Target, a ribosomal-protein-alanine N-acetyltransferase from Rhodospirillales (possibly one domain of it): MEVDKKLFNVEALVGSSTIYTQLSEMHKICFGLSPKRRWSSNVFSSLFKAPGSVGFIALDLNGEAIGFLLARITIDEGELITLCVLPSARREGVATELFTEFKLLLKTPNRIFLEVSVDNTPAQKLYQSLGFSEVGRREGYYQSNNGKSDALILMYGL

Starting binder, a 92-residue minibinder and the first parent sequence: MKEVFEKMLEMAKEVKENPEKYKGKKLQLTIQDGDGFYLHFFIELADDDEEESEFKFVFFYRDKDGNRHVDIRFADDIDELIEIIEDLIKEQ

Here is the predicted structure of the unmutated complex.
Amino acid sequence: MEVDKKLFNVEALVGSSTIYTQLSEMHKICFGLSPKRRWSSNVFSSLFKAPGSVGFIALDLNGEAIGFLLARITIDEGELITLCVLPSARREGVATELFTEFKLLLKTPNRIFLEVSVDNTPAQKLYQSLGFSEVGRREGYYQSNNGKSDALILMYGL
Amino acid sequence: MKEVFEKMLEMAKEVKENPEKYKGKKLQLTIQDGDGFYLHFFIELADDDEEESEFKFVFFYRDKDGNRHVDIRFADDIDELIEIIEDLIKEQ
Repeated sequence: MEVDKKLFNVEALVGSSTIYTQLSEMHKICFGLSPKRRWSSNVFSSLFKAPGSVGFIALDLNGEAIGFLLARITIDEGELITLCVLPSARREGVATELFTEFKLLLKTPNRIFLEVSVDNTPAQKLYQSLGFSEVGRREGYYQSNNGKSDALILMYGL
Repeated sequence: MKEVFEKMLEMAKEVKENPEKYKGKKLQLTIQDGDGFYLHFFIELADDDEEESEFKFVFFYRDKDGNRHVDIRFADDIDELIEIIEDLIKEQ
């Protein structure tokens, strides 16, 4: 009988041009975005330079990146910017462990917010399983070739 | 916020009116305050036809109800970028 064993480790992300490129490629895979609409390495650089930015990366036993989380912490709130787990590594607790590491940076349980498209049912289910609940909606936030879709505002904590 | 978007608009119009001056260059604006506002706006024009220009910005802000937002905006060309900025100014 095997004891519960993680097949990955979570580490703090340190910004670099190499990391921004890697995150851009993983994000493209996670969300299926066209080259024009993907978050470029420039966008990831911008996100990491924002005050209060934090990141975590999940590495498999070979040191290969299989997921990451970007967030921002202000004095009294957390903001989950994005959470990506590669399809090949799903259902192994990667998202939960990334989120756990982010929560450990919060000195007191506080509110954590995120925005997710109403059309992204898999992400919504993931966030619900992490303890997020819907608290609002932004009308027409996401643009697409066939029109606009709303963003849901989800909250974790008090 | 309106003043920030007006500065962005000035920068975009300068690039539109003087593309050869900015060919192969990156223009950027970074603004932040102590209330969690952060904006990084950039225009990067390709130097030749094999590269693509970038017209993007990232900003974090609070709306009037105190809700936090992350906006990451993309434009395909300078004209679309100007339209996006003009719309943001109207929303102020």

The binder lays a four-stranded sheet against one face of the target. That face mixes several characters. The target's Lys36, Arg37, Arg38, Lys49, Arg72 and Arg138 bring positive charge, while its Glu77, Glu79 and Glu115 bring negative charge. Between them lie greasy or flat surfaces, namely Trp39, Val43, Leu47, Ala50, Pro51, Ile81 and Tyr141, and small polar groups on Ser40, Asn42, Ser45 and Ser46.

The structures and binding outcomes below are all computed estimates; none has been measured in a laboratory. Each variant is compared with the parent sequence of the moment, and it replaces that parent only if its predicted affinity is higher.

## Variant 1: Y38M + E54T

Problem: In the parent sequence, the binder's Tyr38, on strand 2, hydrogen-bonds to the backbone of the target's Ser46 and rests against Ser46, Lys49, Ala50 and Pro51. Glu54, on strand 3, hydrogen-bonds to the target's Asn42. What happens when methionine and threonine take their places?

Solution: Predicted affinity is much lower, and the parent sequence stays. The model gives no dependable placement for this variant, so its new contacts cannot be read. Methionine is greasy but lacks tyrosine's aromatic ring and hydroxyl, which may matter here. The two mutations arrive together, so neither can be blamed alone.

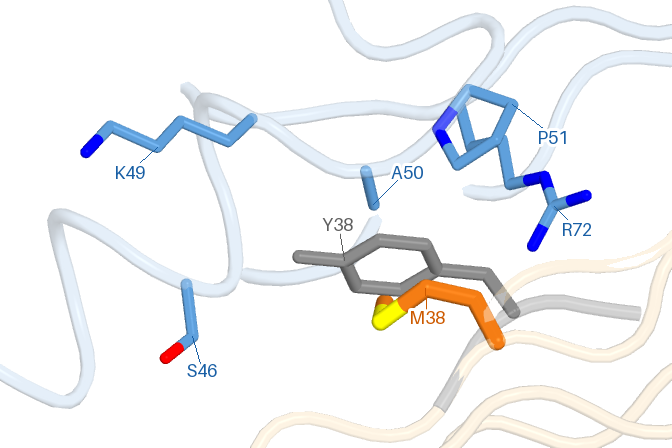
Close-up of Y38M, with the old side chain gray, the new one orange and the target's Ser46, Lys49, Ala50, Pro51 and Arg72 blue. Each close-up shows one of several predicted models, with close polar atoms joined by dashes; some don't hold up in repeat predictions, and the text doesn't count them.

## Variant 2: R73Y

Problem: The binder's Arg73 sits on strand 4 but has no steady contact with the target. Does a tyrosine at this position change the prediction?

Solution: There is essentially no change in predicted affinity, so the parent sequence is kept. Tyr73 finds no steady target contact either, which probably explains the flat result. Small shifts appear nearby: the binder's Asp71 now touches the target's Tyr141 but also comes near Glu115, a like charge.

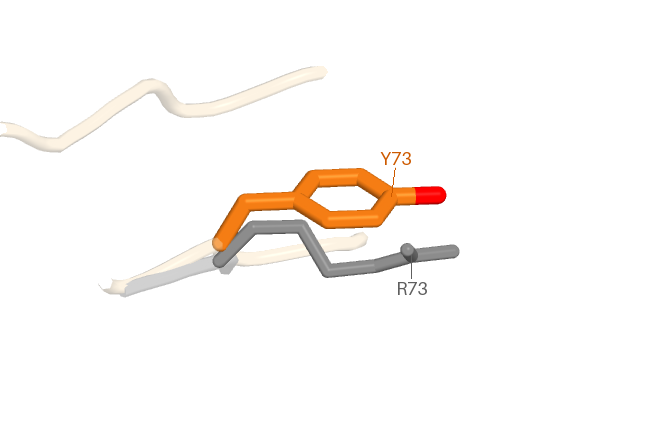
Close-up of R73Y, where no target residue is close enough to be drawn.

## Variant 3: D76G

Problem: Asp76 lies in the loop near the end of the binder and forms a salt bridge with the target's Arg37. Glycine has no side chain to offer. How much does the prediction depend on that charge pair?

Solution: Hardly at all: predicted affinity is about the same, and the parent sequence remains in place. Gly76 has only a marginal contact with the target's Lys36. The salt bridge therefore seems dispensable, perhaps because a charge pair in a loop at the rim adds little.

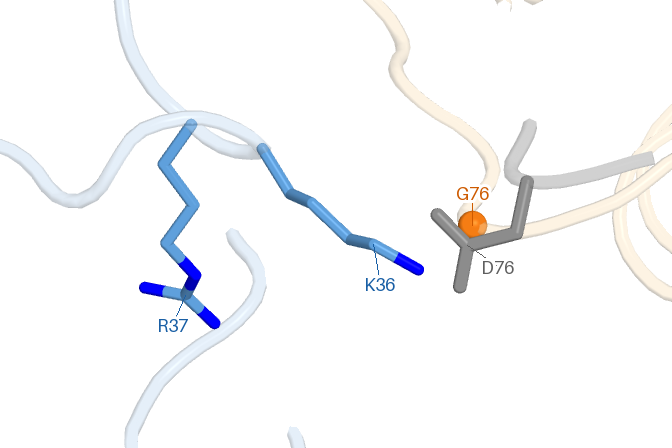
Close-up of D76G, with the target's Lys36 and Arg37.

## Variant 4: E52F + F60Y + E80A

Problem: The binder's Phe60, on strand 3, is in contact with the target's Leu47, Ala50, Arg72, Glu79 and Ile81. Glu52, in a loop, only grazes Lys36, and Glu80, on helix 2, has no steady contact. What do these three mutations do together?

Solution: The trio is predicted to weaken binding, and the parent sequence stands. No reliable pose is available to show the new contacts. F60Y adds a polar hydroxyl at the most greasy of the three positions, a plausible source of the loss, but nothing here separates it from the other two mutations.

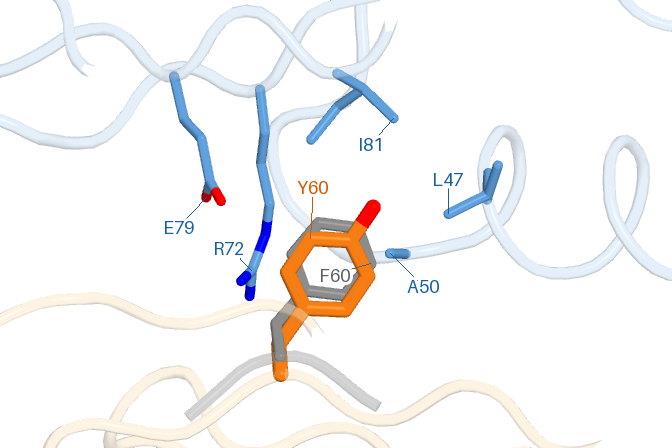
Close-up of F60Y, with the target's Leu47, Ala50, Arg72, Glu79 and Ile81.

## Variant 5: F42S + E54V + V70F

Problem: Phe42, on the binder's strand 2, lies against the target's Asn42, and Glu54 hydrogen-bonds to that same asparagine. Val70, on strand 4, uses its backbone to hydrogen-bond to the target's Tyr141. Can the interface accommodate serine, valine and phenylalanine at these three places?

Solution: Predicted affinity falls by a large margin, and the parent sequence is retained. The model cannot place the variant with confidence. Two of the mutations remove side chains that meet the target's Asn42, one aromatic and one charged, so losses there are a reasonable suspicion. The part played by V70F stays open.

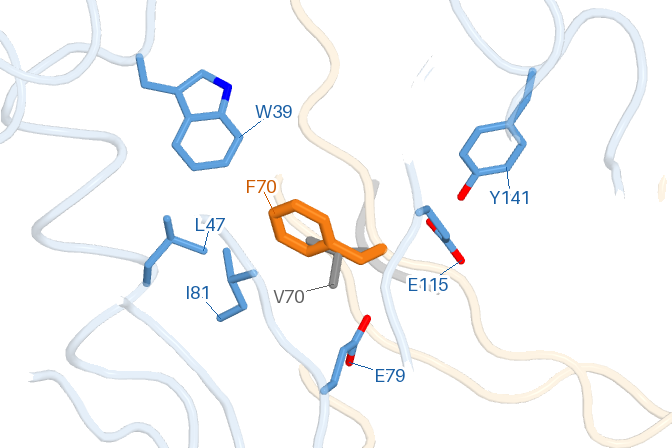
Close-up of V70F, with the target's Trp39, Leu47, Glu79, Ile81, Glu115 and Tyr141.

## Variant 6: Y38F + E54F

Problem: Phenylalanine is tyrosine without the hydroxyl, so Y38F removes the group behind Tyr38's hydrogen bond to the backbone of the target's Ser46 but keeps the ring. E54F replaces the acid that hydrogen-bonds to the target's Asn42 with a second aromatic. Where does the pair leave the binder?

Solution: This variant is predicted to bind far more weakly than the parent sequence, which is kept. Again there is no trustworthy pose to inspect. Losing the acid next to the polar Asn42 may contribute, but the pair does not reveal which mutation does the harm.

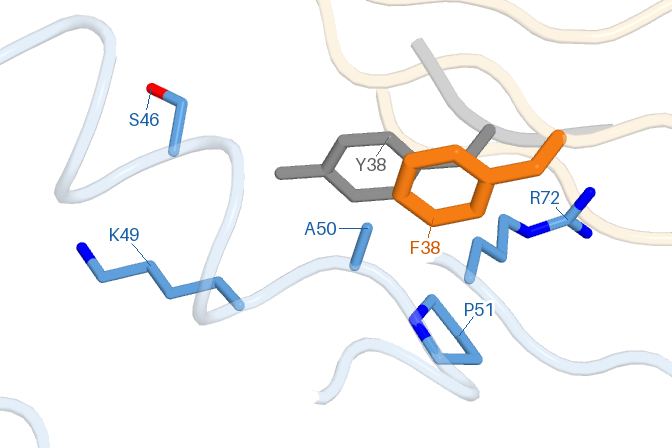
Close-up of Y38F, with the target's Ser46, Lys49, Ala50, Pro51 and Arg72.

## Variant 7: K56N

Problem: The binder's Lys56, on strand 3, hydrogen-bonds to the target's Ser40. Asparagine is shorter and uncharged. Is that a loss or a gain?

Solution: Predicted affinity is higher, and the binder with Asn56 becomes the new parent sequence. The hydrogen bond to Ser40 is gone, and Asn56 now rests against the target's Val43. Elsewhere, Lys26 and Glu44 lose their hydrogen bonds to Asn42, while His69 gains contact with Glu115. One likely reason for the improvement is that a positive charge is removed from a neighborhood where the target already has Arg37 and Arg38.

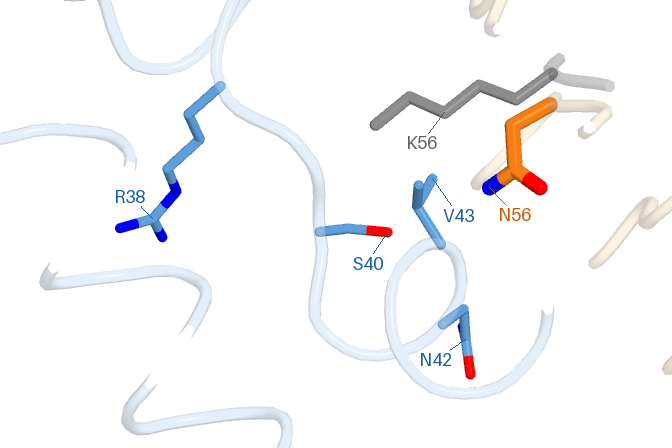
Close-up of K56N, with the target's Arg38, Ser40, Asn42 and Val43.

## Variant 8: N56K + D76T

Problem: The parent sequence now has Asn56 against the target's Val43, and its Asp76 forms a salt bridge with Lys36. This variant restores the lysine at 56 and puts an uncharged threonine at 76. What is the combined effect?

Solution: The pair is predicted to weaken binding, so Asn56 and Asp76 both stay. Lys56 recovers its hydrogen bond to Ser40 and also touches Val43, while Thr76 keeps contact with Lys36 but not the salt bridge. Lys26 and Glu44 regain their hydrogen bonds to Asn42, yet the prediction still drops. The return of positive charge at 56 fits the previous result, though D76T may share the blame.

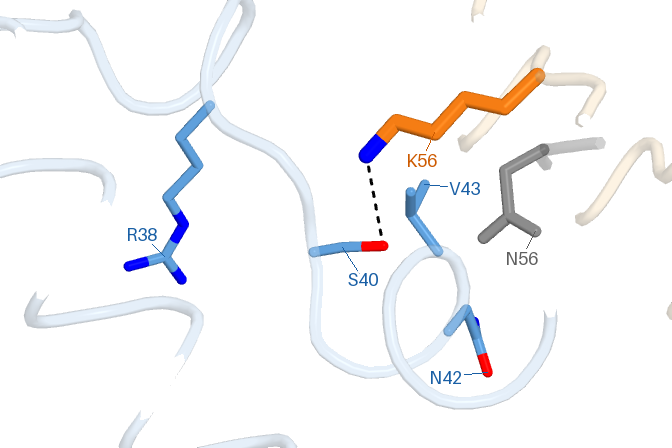
Close-up of N56K, with the target's Arg38, Ser40, Asn42 and Val43.

## Variant 9: F60V

Problem: Phe60 touches the target's Leu47, Ala50, Arg72 and Ile81. Valine is also greasy, but much smaller. Is greasiness enough by itself?

Solution: Apparently not: predicted affinity is lower, and Phe60 remains in the parent sequence. Val60 reaches only Arg72. With a single mutation the inference is fairly direct: the smaller side chain leaves Leu47, Ala50 and Ile81 uncovered. Hydrogen bonds from Lys26 and Glu44 to Asn42 reappear without making up for it.

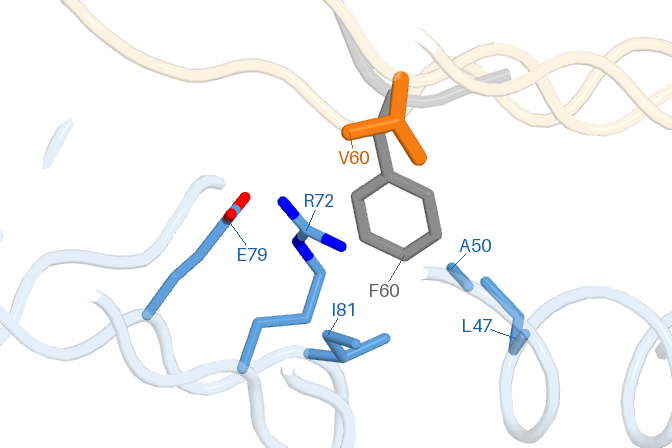
Close-up of F60V, with the target's Leu47, Ala50, Arg72, Glu79 and Ile81.

## Variant 10: Y38F + V70F

Problem: Tyr38 still hydrogen-bonds to the backbone of the target's Ser46 and touches Ser46, Lys49, Ala50 and Pro51. Val70 contributes a backbone hydrogen bond to Tyr141. Each mutation has appeared before, in different company. What does this pairing do?

Solution: It is predicted to strengthen binding, and Phe38 and Phe70 both enter the parent sequence. Phe38 gives up Ser46 but keeps Lys49, Ala50 and Pro51. Phe70 keeps the backbone hydrogen bond and adds contacts with Trp39, Leu47 and Ile81. The larger greasy surface at 70 is a likely contributor, although the pair does not isolate it.

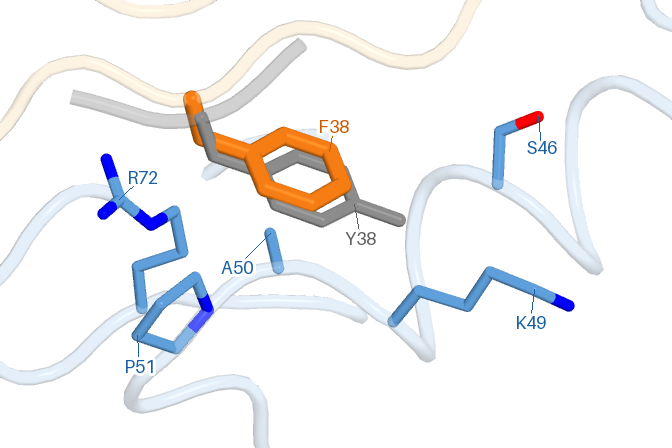
Close-up of Y38F, with the target's Ser46, Lys49, Ala50, Pro51 and Arg72.

## Variant 11: F60M + D76E

Problem: Phe60 now covers the target's Leu47, Ala50, Arg72, Glu79 and Ile81, and Asp76 touches Lys36. Methionine is long, flexible and greasy; glutamate keeps the acid of aspartate on a longer chain. Do these substitutes serve as well?

Solution: Predicted affinity is lower, and the parent sequence is unchanged. Met60 holds on to Ala50 and Arg72 only, while Glu76 still touches Lys36. The lost contacts at 60 offer the more natural explanation, but D76E cannot be ruled out.

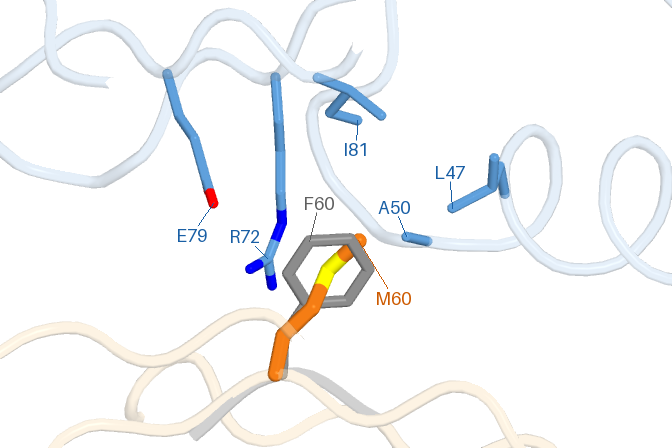
Close-up of F60M, with the target's Leu47, Ala50, Arg72, Glu79 and Ile81.

## Variant 12: Q32I + F38N + R68D

Problem: Gln32, on strand 1, lightly touches the target's Lys49 and Pro51. Phe38 covers Lys49, Ala50 and Pro51. Arg68, on strand 4, forms a salt bridge with Glu77, touches Phe113 and makes a backbone hydrogen bond to Arg138. What follows from changing all three?

Solution: Predicted affinity is far lower, and the parent sequence carries on. Ile32 touches what Gln32 did, Asn38 keeps only Pro51, and Asp68 turns to Thr74. Two losses are plausible causes, the aromatic ring at 38 and the positive charge facing Glu77, but the variant does not weigh one against the other.

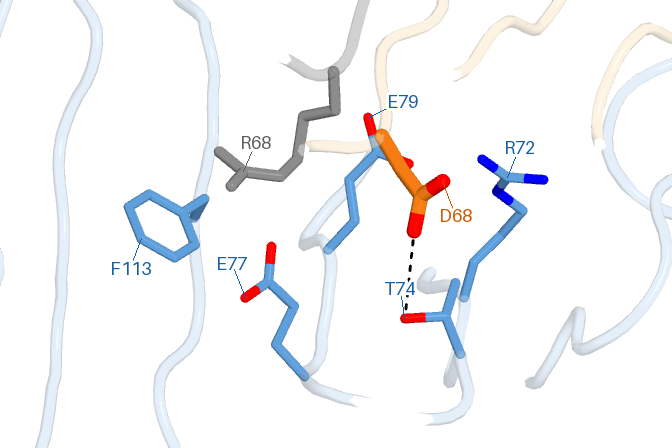
Close-up of R68D, with the target's Arg72, Thr74, Glu77, Glu79 and Phe113.

## Variant 13: Q32A + N67I + R73Y

Problem: These three binder residues all sit at the margins. Gln32 grazes the target's Lys49 and Pro51, Asn67 grazes Arg138, and Arg73 grazes Gln143. Does trimming or swapping them matter?

Solution: The prediction barely moves, and the parent sequence is kept. Ala32 still brushes Pro51, while Ile67 and Tyr73 have no steady contact. Side chains that touch so little probably have little to lose.

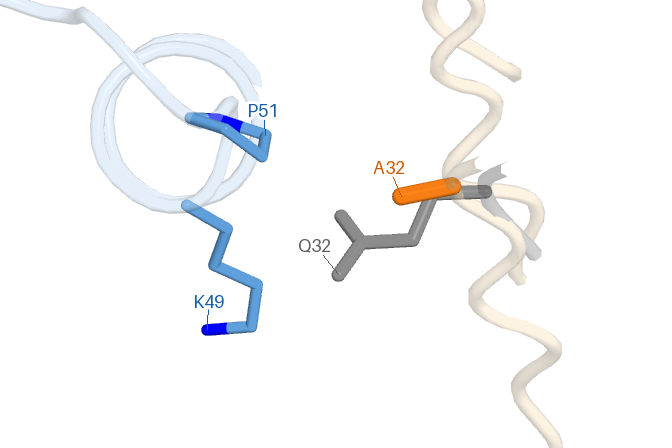
Close-up of Q32A, with the target's Lys49 and Pro51.

## Variant 14: F38Y + H40D + D49E

Problem: Phe38 covers the target's Lys49, Ala50 and Pro51, and His40, also on strand 2, touches Ser46 and Lys49. Asp49, in a loop, contacts nothing steadily. What if the tyrosine returns at 38, with new acids at 40 and 49?

Solution: Predicted affinity is about level with that of the parent sequence, which therefore stays. Tyr38 recovers the hydrogen bond to the backbone of Ser46 and keeps Phe38's contacts. Asp40 hydrogen-bonds to Ser46 but loses Lys49. Position 38 seems to accept either aromatic ring, though opposing effects within the trio could be hidden.

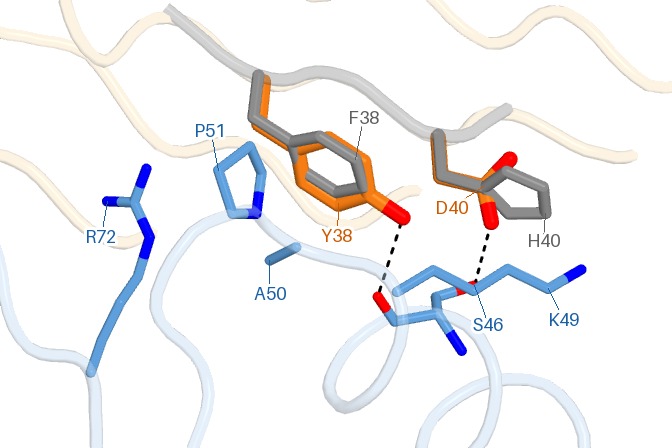
Close-up of F38Y and H40D, with the target's Ser46, Lys49, Ala50, Pro51 and Arg72.

## Variant 15: F38Q

Problem: Here only Phe38 changes. It touches the target's Lys49, Ala50 and Pro51; glutamine is polar and has no ring. How much rests on this one side chain?

Solution: A great deal: predicted affinity is much lower, and Phe38 stays in the parent sequence. Gln38 touches only Ala50, and the binder's Phe60 also loses Ile81. A polar side chain is probably a poor cover for Ala50 and Pro51.

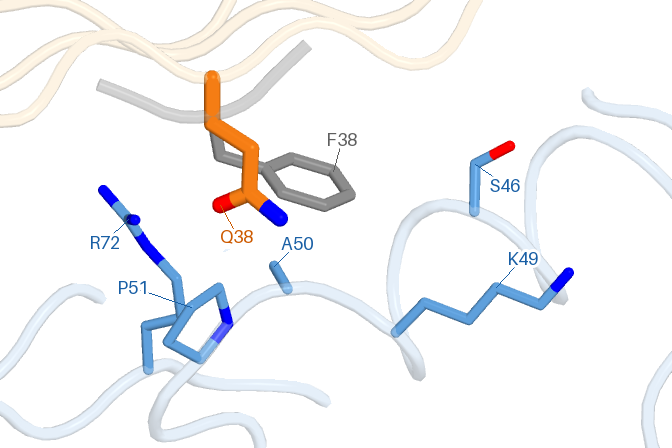
Close-up of F38Q, with the target's Ser46, Lys49, Ala50, Pro51 and Arg72.

## Variant 16: H40R + E54D + F74L

Problem: His40 touches the target's Ser46 and Lys49. Glu54 hydrogen-bonds to Ser40 and Asn42 and rests against Asn42. Phe74, on strand 4, lies against Arg37. How does the interface respond to arginine, aspartate and leucine?

Solution: Predicted affinity is higher, and all three mutations join the parent sequence. Arg40 keeps its predecessor's contacts and adds hydrogen bonds to Ser45 and Ser46. Asp54 preserves both hydrogen bonds, and Leu74 still meets Arg37. Arginine's longer, hydrogen-bonding side chain may supply the gain, but the three are not separated.

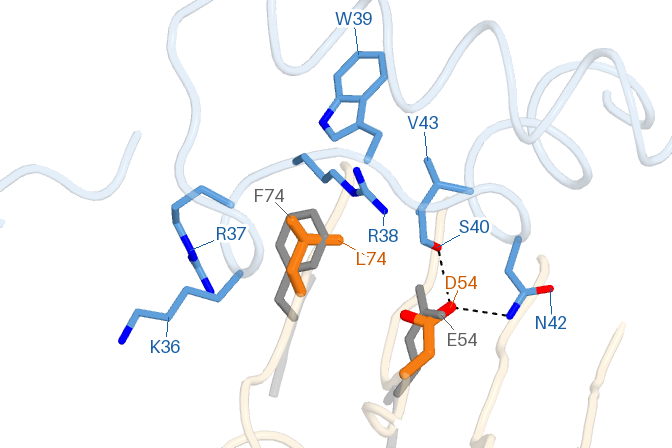
Close-up of F74L and E54D, with the target's Lys36, Arg37, Arg38, Trp39, Ser40, Asn42 and Val43.

## Variant 17: I72K

Problem: The binder's Ile72, on strand 4, lies against the target's Trp39 and Val43. Lysine is long enough to touch both but ends in a positive charge. Can it stand in?

Solution: This mutation is predicted to weaken binding, and Ile72 is retained. Lys72 keeps Trp39 but loses Val43. A charged side chain is likely a worse match for this greasy pair, especially with the target's Arg37 and Arg38 nearby.

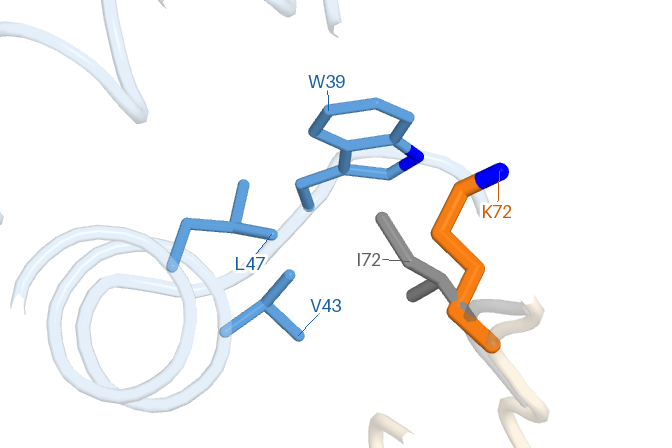
Close-up of I72K, with the target's Trp39, Val43 and Leu47.

## Variant 18: R40H + V58I

Problem: Arg40 hydrogen-bonds to the target's Ser45 and Ser46 and touches Ser46 and Lys49. Val58, on strand 3, touches Val43 and Ser46. This variant brings back the histidine and enlarges the valine by one carbon. What changes?

Solution: Predicted affinity is lower, so Arg40 and Val58 stay. His40 still touches Ser46 and Lys49 but makes neither hydrogen bond, and Ile58 exchanges Val43 for Leu47. The lost hydrogen bonds are a reasonable explanation, with V58I as a possible accomplice.

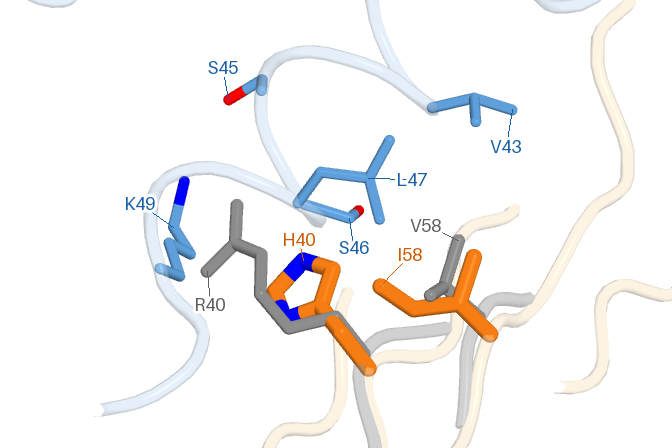
Close-up of R40H and V58I, with the target's Val43, Ser45, Ser46, Leu47 and Lys49.

## The resulting design

The parent sequence left standing is the best design overall. It differs from the starting binder by Y38F + H40R + E54D + K56N + V70F + F74L, and its predicted affinity is far higher.

Final binder: MKEVFEKMLEMAKEVKENPEKYKGKKLQLTIQDGDGFFLRFFIELADDDEEESDFNFVFFYRDKDGNRHFDIRLADDIDELIEIIEDLIKEQ

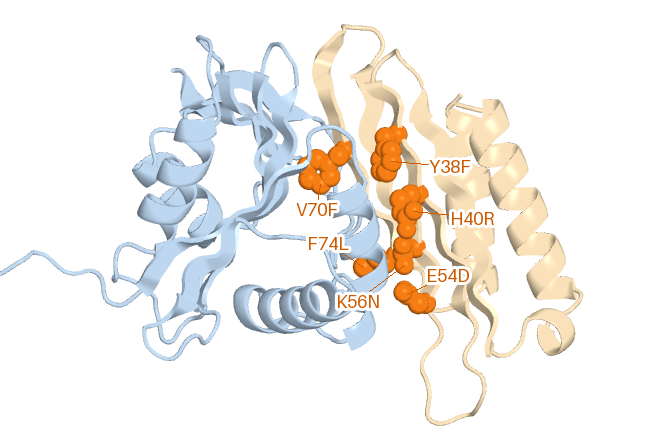
The whole final complex, with the target pale blue, the binder pale orange and the side chains that differ from the start shown as orange spheres.

## What this target wants from a binder

The predictions favor a greasy, partly aromatic center. Position 38 needs an aromatic ring over the target's Ala50 and Pro51: glutamine alone is very costly there, while phenylalanine and tyrosine both appear in good designs. Position 60 wants phenylalanine, since valine alone weakens the prediction and the variants with tyrosine or methionine also fall. Position 72 favors greasy isoleucine against Trp39 and Val43, not lysine. Phenylalanine at 70 looks useful beside Ile81, but it has only been tried in company.

Around that center, polar groups need to match. An acid at 54 suits the target's Ser40 and Asn42; every variant replacing it with an uncharged residue does much worse, though always with other mutations present. Asparagine is preferred to lysine at 56. Arginine at 40, near Ser45 and Ser46, and arginine at 68, facing Glu77, are both supported, but only by combined mutations.

The things to avoid are polar replacements in the greasy center and added positive charge near the target's Arg37 and Arg38. Position 73 matters little, and the salt bridge from 76 can be lost without cost when glycine replaces the aspartate. Counting hydrogen bonds is also a poor guide: those to Asn42 from Lys26 and Glu44 come and go without tracking predicted affinity.